# Reshaping a minibinder for an archaeal peptidase A2 domain protein

The target is a peptidase A2 domain-containing protein from a Candidatus Bathyarchaeota archaeon.

Target sequence: MKLPCYLDPSFVPPAPSIYAQIESGVLQGRGTAAFLVDTGASVTTIMDRDRDRLGIEWNRLDKTKRPLSGIGGTVDTRIIRDGILLFKTDTGGTVRERLQVHVAKHETARMDRHGRELVLQLPSLLGRDIIERYRLIYDKSKNTVYLER

Starting binder sequence: QKFRKILDNEIAFIEETLFPLLEKSGDNDEELRKRIEKFKKLLEEAQKANLKDEESVRKLEDRFFDFIWKFAQELQAANQ

Computed backbone of the complex, before any changes:
Amino acid sequence: MKLPCYLDPSFVPPAPSIYAQIESGVLQGRGTAAFLVDTGASVTTIMDRDRDRLGIEWNRLDKTKRPLSGIGGTVDTRIIRDGILLFKTDTGGTVRERLQVHVAKHETARMDRHGRELVLQLPSLLGRDIIERYRLIYDKSKNTVYLER
Amino acid sequence: QKFRKILDNEIAFIEETLFPLLEKSGDNDEELRKRIEKFKKLLEEAQKANLKDEESVRKLEDRFFDFIWKFAQELQAANQ
């Protein structure tokens, strides 16, 4: 069973990415986001632009016990405890992965316009909390990326 | 309605992020262009829809995700 990924050319060089729907009680429906497949990230994280677009209410989220490492040290994070990511498989089926989804909020009040724009360009991250449930195949010689198990 | 805001945000995501990638990948693919046009019609339908209940919203969300899934398969194929 394979979860199709793609190489997103908006990154230089193109980066492995995957679409997923997100389901939780803090959402008013199912939202879709593109996640950077990031083995450097310990946890799956929804970034500021996706948090805002998905209508995630910051005050409904649980606080973390520690700041996330590997994300800018000035970022605040909270948790969606009842998170579910939905992925389509290569045969059209759906896989549901239950997890605590982290949500980032960068401090932007002291940034200039350029800095605020850069924060809104940060991709949401698919971290090792999901990646380690699969085998990650990333074959640059064939421009191929997918998760399998 | 809160459902309208959620769907309008999903439409904006598709128009701002997905369509540019589709257009780069499918410039010479007539089948892909036809799917893009069908999806644009779906977005127009959703923009005009009277979203009175959760089931109507979920049906549109499912149609969006099915399209996004087909797109992801085509992007993967184009990268090979």

Every structure here is a model, and every statement about binding is a prediction drawn from a modeled interface rather than a measurement.

1. What happens when K70D reverses a charge on the binder's third helix? Predicted binding is essentially unchanged. Neither Lys70 nor Asp70 keeps in steady contact with the target, which probably explains why the sign of the charge matters so little. Nearby, the binder's Ala72 settles against the target's Tyr19, but the starting design remains the running best.

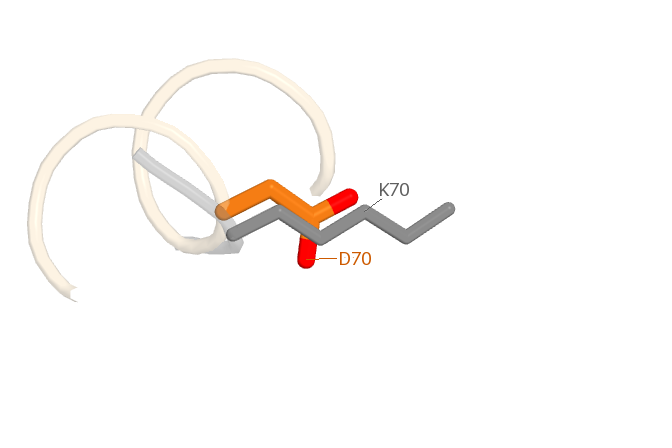
K70D, with no target residue near enough to draw; in the close-ups, old side chains are gray, new ones orange and target residues blue. In every panel, a dashed line is a polar contact in that particular model; the text follows the consensus of the predictions, so the two can differ.

2. How does E16L, on the binder's first helix, affect the design? It leaves predicted binding about where it was. Glu16 forms a salt bridge with the target's Arg49, while the uncharged Leu16 finds no lasting partner. The bridge seems dispensable, perhaps because water competes well for charges on a protein's surface. The change is not kept.

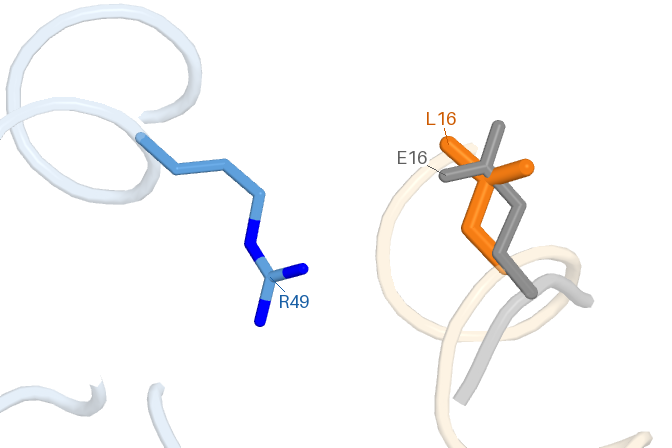
E16L beside the target's Arg49.

3. What do R58L and Q76T do together on the third helix? Predicted binding holds roughly level. Binder position 58 stays clear of the target as either arginine or leucine. Gln76 only grazes the target around Cys5 and Thr144, whereas the shorter Thr76 rests on the target's Tyr6. The binder's Ala72 also gains packing, but its Trp69 loses a hydrogen bond to the backbone of target Thr89. Gains and losses may cancel, and neither change is carried forward.

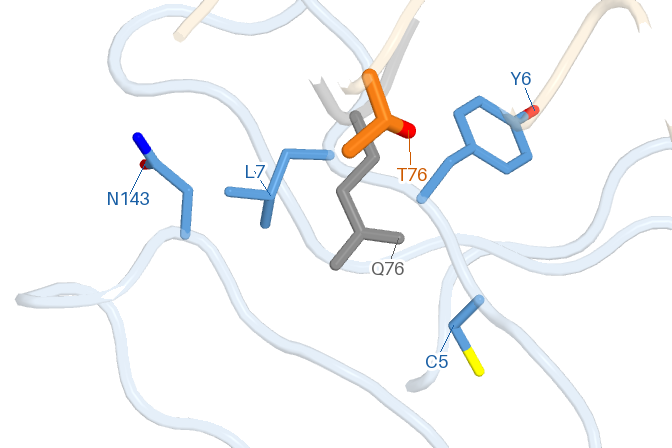
Q76T near the target's Cys5, Tyr6, Leu7 and Asn143, with the old binder laid onto the new pose.

4. Does K24H, on the first helix, make a difference? There is no real change in predicted binding. Neither the flexible lysine nor the histidine ring engages the target steadily. Contacts shift farther along the helix, where the binder's Glu10 loses its salt bridge with target Arg53 and meets target Gly31, but the running best stays the same.

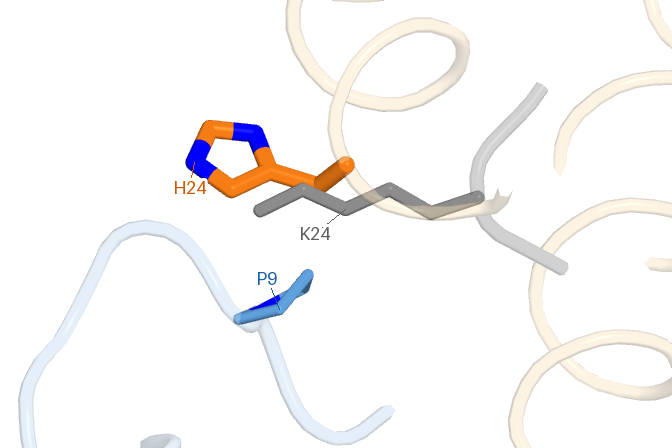
K24H with the target's Pro9.

5. What comes of L75F, which puts an aromatic ring late in the third helix? Predicted binding is much the same. Leu75 lies against the target's Tyr6, while Phe75 leans on the target's Pro9 and the binder's Gln76 takes up contact with Tyr6. This looks like an even trade between nonpolar surfaces, and leucine stays.

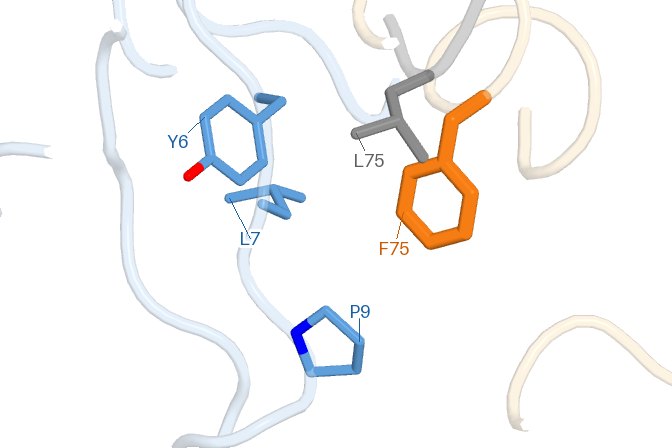
L75F among the target's Tyr6, Leu7 and Pro9.

6. How does the binder respond to N9Q on its first helix and N79M near its C-terminus? The pair leaves predicted binding practically unchanged. Like Asn9, Gln9 touches the target's Arg53 and hydrogen-bonds to its backbone, and the longer side chain also reaches target Leu54. Met79 gives up the packing and backbone hydrogen bond that Asn79 has with target Asn143, and lies instead on the target's nonpolar Leu7 and Pro14. Their separate effects are unknown, and both are set aside.

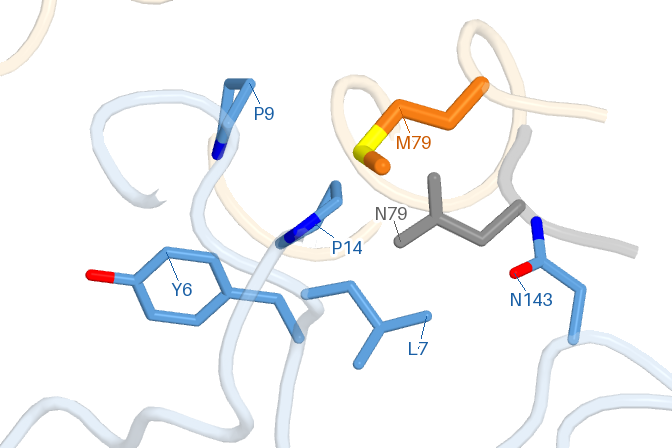
N79M with the target's Tyr6, Leu7, Pro9, Pro14 and Asn143.

7. What is the effect of L18I, which moves a branch point in a first-helix side chain? Predicted binding hardly shifts. Leucine and isoleucine both sit against the target's Tyr19, and their similar size and hydrophobicity seem to serve equally well. A salt bridge appears between binder Arg58 and target Glu23, while the one between binder Glu10 and target Arg53 disappears. The starting design is still the running best.

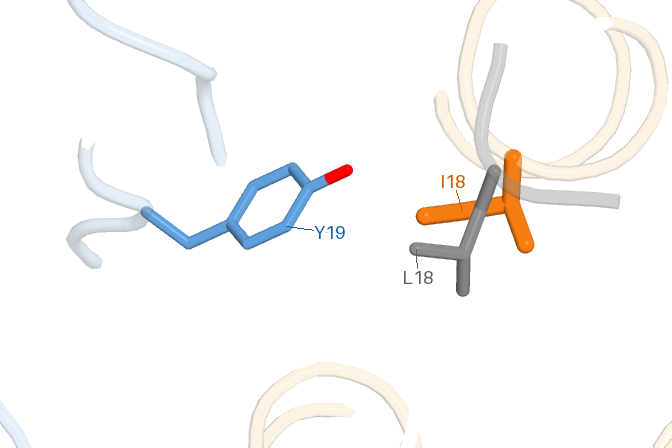
L18I next to the target's Tyr19.

8. Where does I6F, early in the first helix, take the design? Predicted binding is improved. Ile6 touches the target's Gln28, whereas Phe6 lies against the target's Arg30, whose long side chain and flat charged tip can suit an aromatic ring.

The binder's neighboring residues adjust: Lys5 replaces Lys2 on target Gln28 and also meets Gly29, while Asn9 moves its hydrogen bond from the backbone of target Arg53 to that of Arg30. The gain plausibly comes from the ring and this reseating together. The candidate becomes the running best.

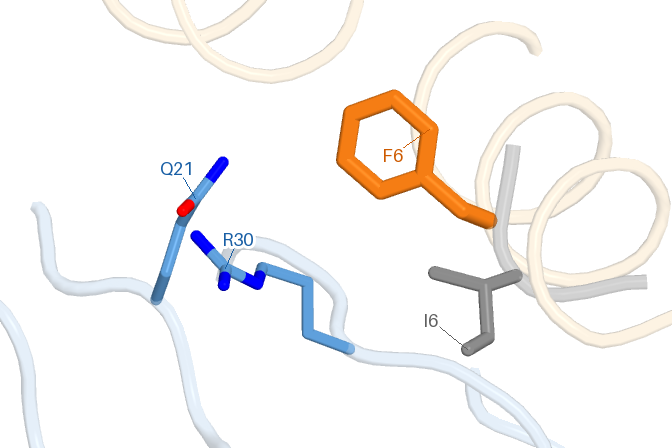
I6F with the target's Gln21 and Arg30, the old binder overlaid on the new pose.

9. What follows from F13Y and L18F, both on the first helix? Together they reduce predicted binding. Phe13 nestles among the target's Tyr19, Thr32, Ala33, Ala34 and Arg53, but Tyr13 retains only Arg53. Phe18 touches target Tyr19 just as Leu18 does. The lost packing suggests that the largely nonpolar site has trouble accommodating tyrosine's hydroxyl, although the larger residue at 18 could share the blame. Neither change is kept.

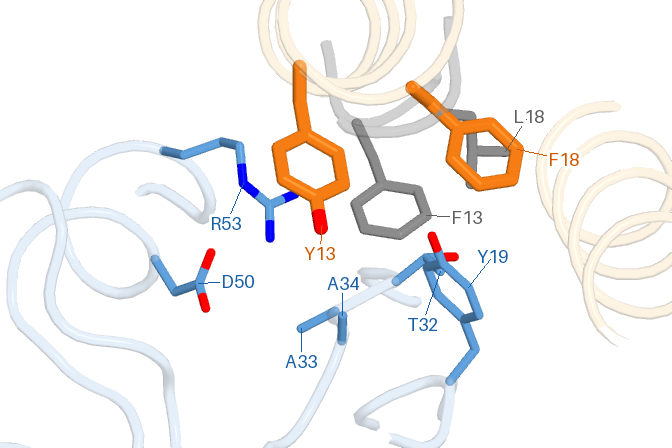
F13Y and L18F with the target's Tyr19, Thr32, Ala33, Ala34, Asp50 and Arg53.

10. How does F6D, exchanging a ring for a short acid, fare? Predicted binding is sharply reduced. Phe6 covers part of the target's Arg30, while Asp6 hydrogen-bonds to that residue's backbone and touches target Gly29. The binder's Lys5 also lets go of target Gln28 and Gly29. A new salt bridge from binder Asp62 to Arg30 does not compensate. With isoleucine also behind phenylalanine, this position appears to favor a broad nonpolar face, and Phe6 stays.

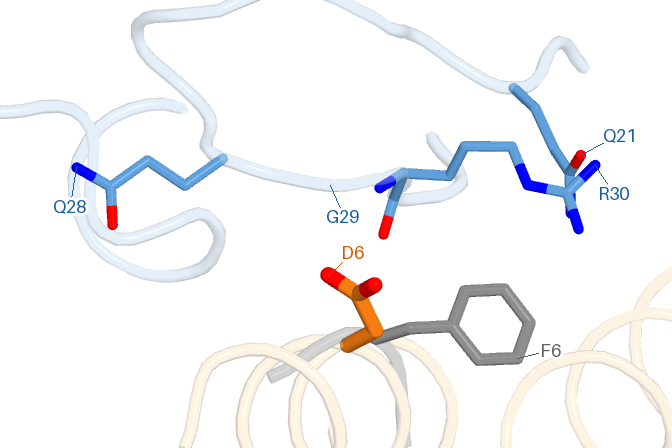
F6D near the target's Gln21, Gln28, Gly29 and Arg30.

11. What does E61F do on the third helix? It brings a large drop in predicted binding. In the running best, Glu61 only brushes the target's Gln21 and Arg30, and with Phe61 the complex can no longer be modeled reliably. A bulky ring might crowd this polar spot, but such light contacts do not explain so large an effect. Glu61 is retained.

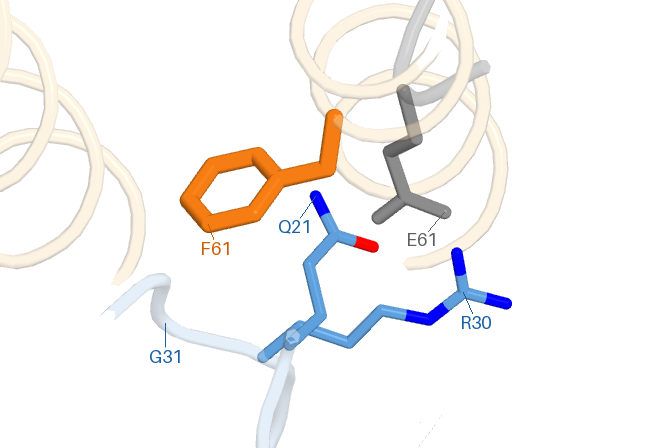
E61F with the target's Gln21, Arg30 and Gly31.

12. How do F13P on the first helix and Q73H on the third play out? Predicted binding is greatly reduced, and the binder adopts a different pose. Pro13 holds none of the contacts that Phe13 makes around the target's Tyr19 and Ala33. Gln73 rests on target Pro4, whereas His73 merely skims it and the region around target Asp90. Proline removes the ring and tends to disrupt helices, making it the likelier cause, though the pairing prevents a firm assignment. The running best stands.

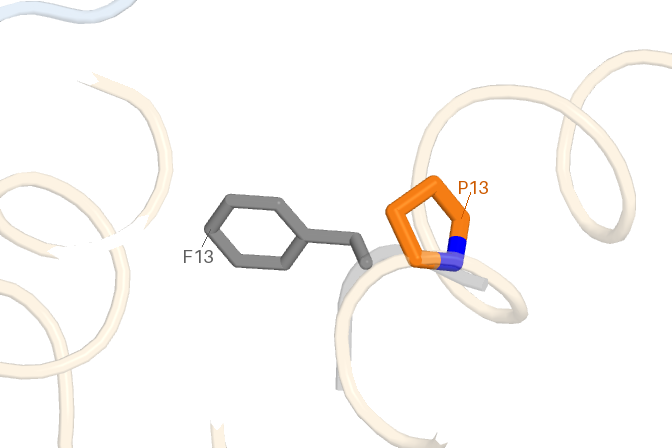
F13P with the old binder laid onto the new pose and no target residue close enough to draw.

13. What is the result of combining N9T and L21F on the first helix? This candidate has reduced predicted binding. Asn9 hydrogen-bonds to the backbone of the target's Gly29 and Arg30 and touches its Gly31 and Leu54, while Thr9 keeps only Leu54. Phe21 preserves leucine's contact with target Pro9 and adds Tyr6. Threonine may be too short to reach the backbone, but the ring at 21 could also contribute to the decline. Both changes are dropped.

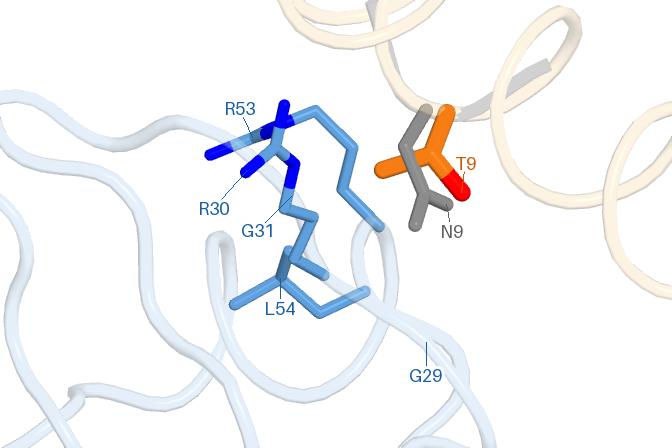
N9T with the target's Gly29, Arg30, Gly31, Arg53 and Leu54.

14. Does A12L, a larger side chain on the first helix, alter the picture? Predicted binding is effectively unchanged. Ala12 already touches the target's Arg53, and Leu12 does the same without finding another partner. There seems to be room for the extra bulk but little use for it, so alanine remains.

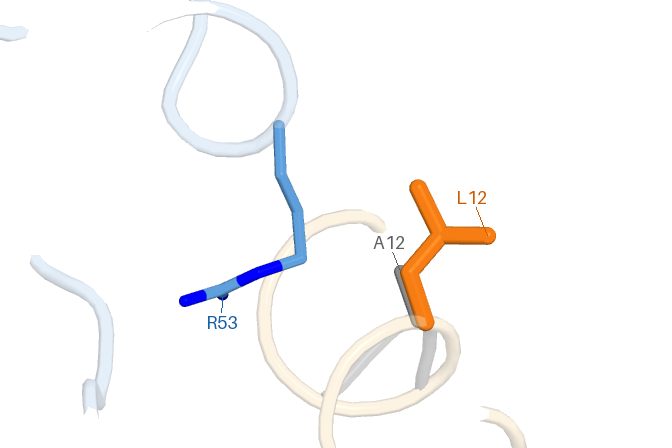
A12L beside the target's Arg53.

15. What happens with F13S on the first helix and Q76I on the third? Predicted binding falls steeply. The running best has Phe13 seated among the target's Tyr19, Thr32, Ala33, Ala34 and Arg53, with Gln76 only lightly touching the region around target Tyr6. The candidate has no trustworthy placement, so its contacts cannot be read. Small, polar serine would probably leave the ring's site empty, which fits the other replacements of Phe13, although Ile76 may matter too. Neither is carried forward.

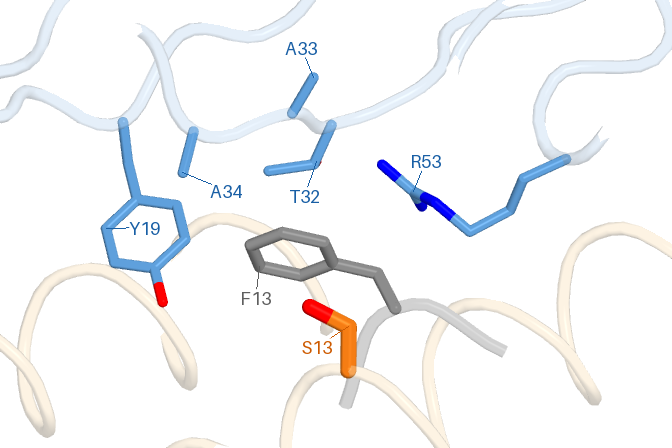
F13S with the target's Tyr19, Thr32, Ala33, Ala34 and Arg53.

16. What does T17Q, a longer polar residue on the first helix, bring? The change improves predicted binding. Thr17 has no stable partner on the target, while Gln17 hydrogen-bonds to the target's Asp50. Its added length presumably brings the amide within reach of the carboxylate. The binder's Glu10 loses a hydrogen bond to target Gln21, and its Glu16 loses the Arg49 salt bridge that already looked dispensable. This candidate, carrying I6F and T17Q, is the new running best.

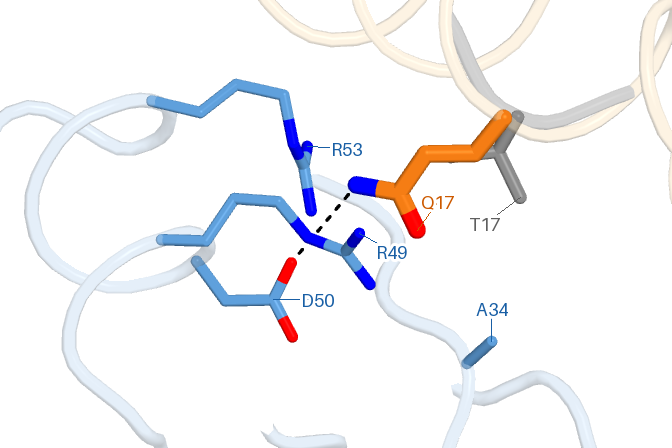
T17Q with the target's Ala34, Arg49, Asp50 and Arg53.

17. How do W69H on the third helix and Q80N at the C-terminus compare with the running best? Predicted binding comes out about equal. Trp69 lies against the target's Lys88, Asp90 and Gly92 and hydrogen-bonds to the backbone of its Thr89. The smaller His69 keeps Lys88 and picks up target Pro4. Binder position 80 only grazes target Asn143 with either amide. Tryptophan's wider reach appears not to be essential, but with no clear gain, neither change is adopted.

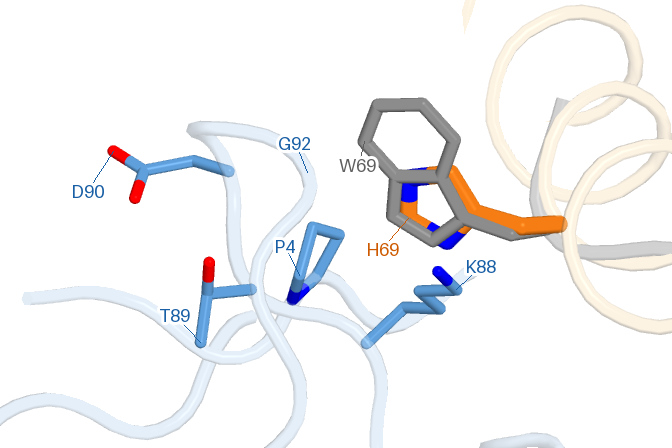
W69H with the target's Pro4, Lys88, Thr89, Asp90 and Gly92.

18. What do N9R on the first helix and D66N on the third do as a pair? Predicted binding is improved. Asn9 hydrogen-bonds to the backbone of the target's Gly29 and Arg30, whereas Arg9 bonds to the backbone of Leu27, Arg30 and Leu54. It keeps the packing against target Gly31 and Leu54 and adds Leu27. Arginine is well suited to this, with a long stem and a tip that can donate to widely spaced carbonyls.

Meanwhile, Asn66 replaces the salt bridge from Asp66 to target Lys88 with a hydrogen bond, and the binder's Asp62 takes over the charge pairing. Either change could be responsible for the gain, and both are carried forward.

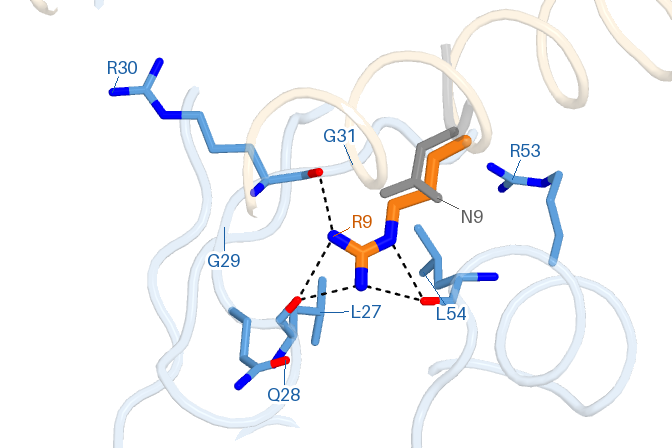
N9R with the target's Leu27, Gln28, Gly29, Arg30, Gly31, Arg53 and Leu54.

The best design overall combines I6F, N9R, T17Q and D66N. Its predicted binding is greatly improved over the start, and its interface is modeled with confidence.

Final binder sequence: QKFRKFLDREIAFIEEQLFPLLEKSGDNDEELRKRIEKFKKLLEEAQKANLKDEESVRKLEDRFFNFIWKFAQELQAANQ

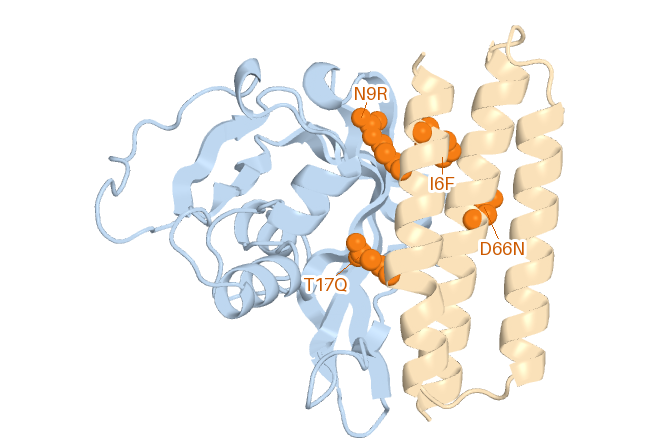
The whole final complex, with the target in pale blue, the binder in pale orange and the side chains that differ from the start as orange spheres.

So what does this target want from a binder? On the first helix, the predictions favor an aromatic ring at position 6 against target Arg30, and phenylalanine at 13 in the site formed by target Tyr19, Thr32, Ala33, Ala34 and Arg53. They also favor glutamine at 17 to reach target Asp50. A long hydrogen-bond donor at 9 appears to suit the backbone around target Leu27, Arg30 and Leu54, though arginine's gain is seen only alongside D66N. Binder Glu10 hydrogen-bonds to target Thr32, and leucine or isoleucine serves at 18 against target Tyr19.

On the third helix, the final model places Phe65 against the target's Gln21, Leu86, Phe87 and Lys88, and Ile68 against its Tyr19 and Thr32, although neither binder position is varied here. The binder's Asp62, Asn66 and Trp69 surround target Lys88, while Ala72, Leu75 and Gln76 cover target Tyr6.

The predictions argue against an acid at binder position 6 and a bulky ring at 61. With the caution due to paired changes, they also disfavor threonine at 9 and any of the tested replacements for Phe13. They show little reward for altering residues that stay clear of the target without bringing them into reach, or for protecting every salt bridge.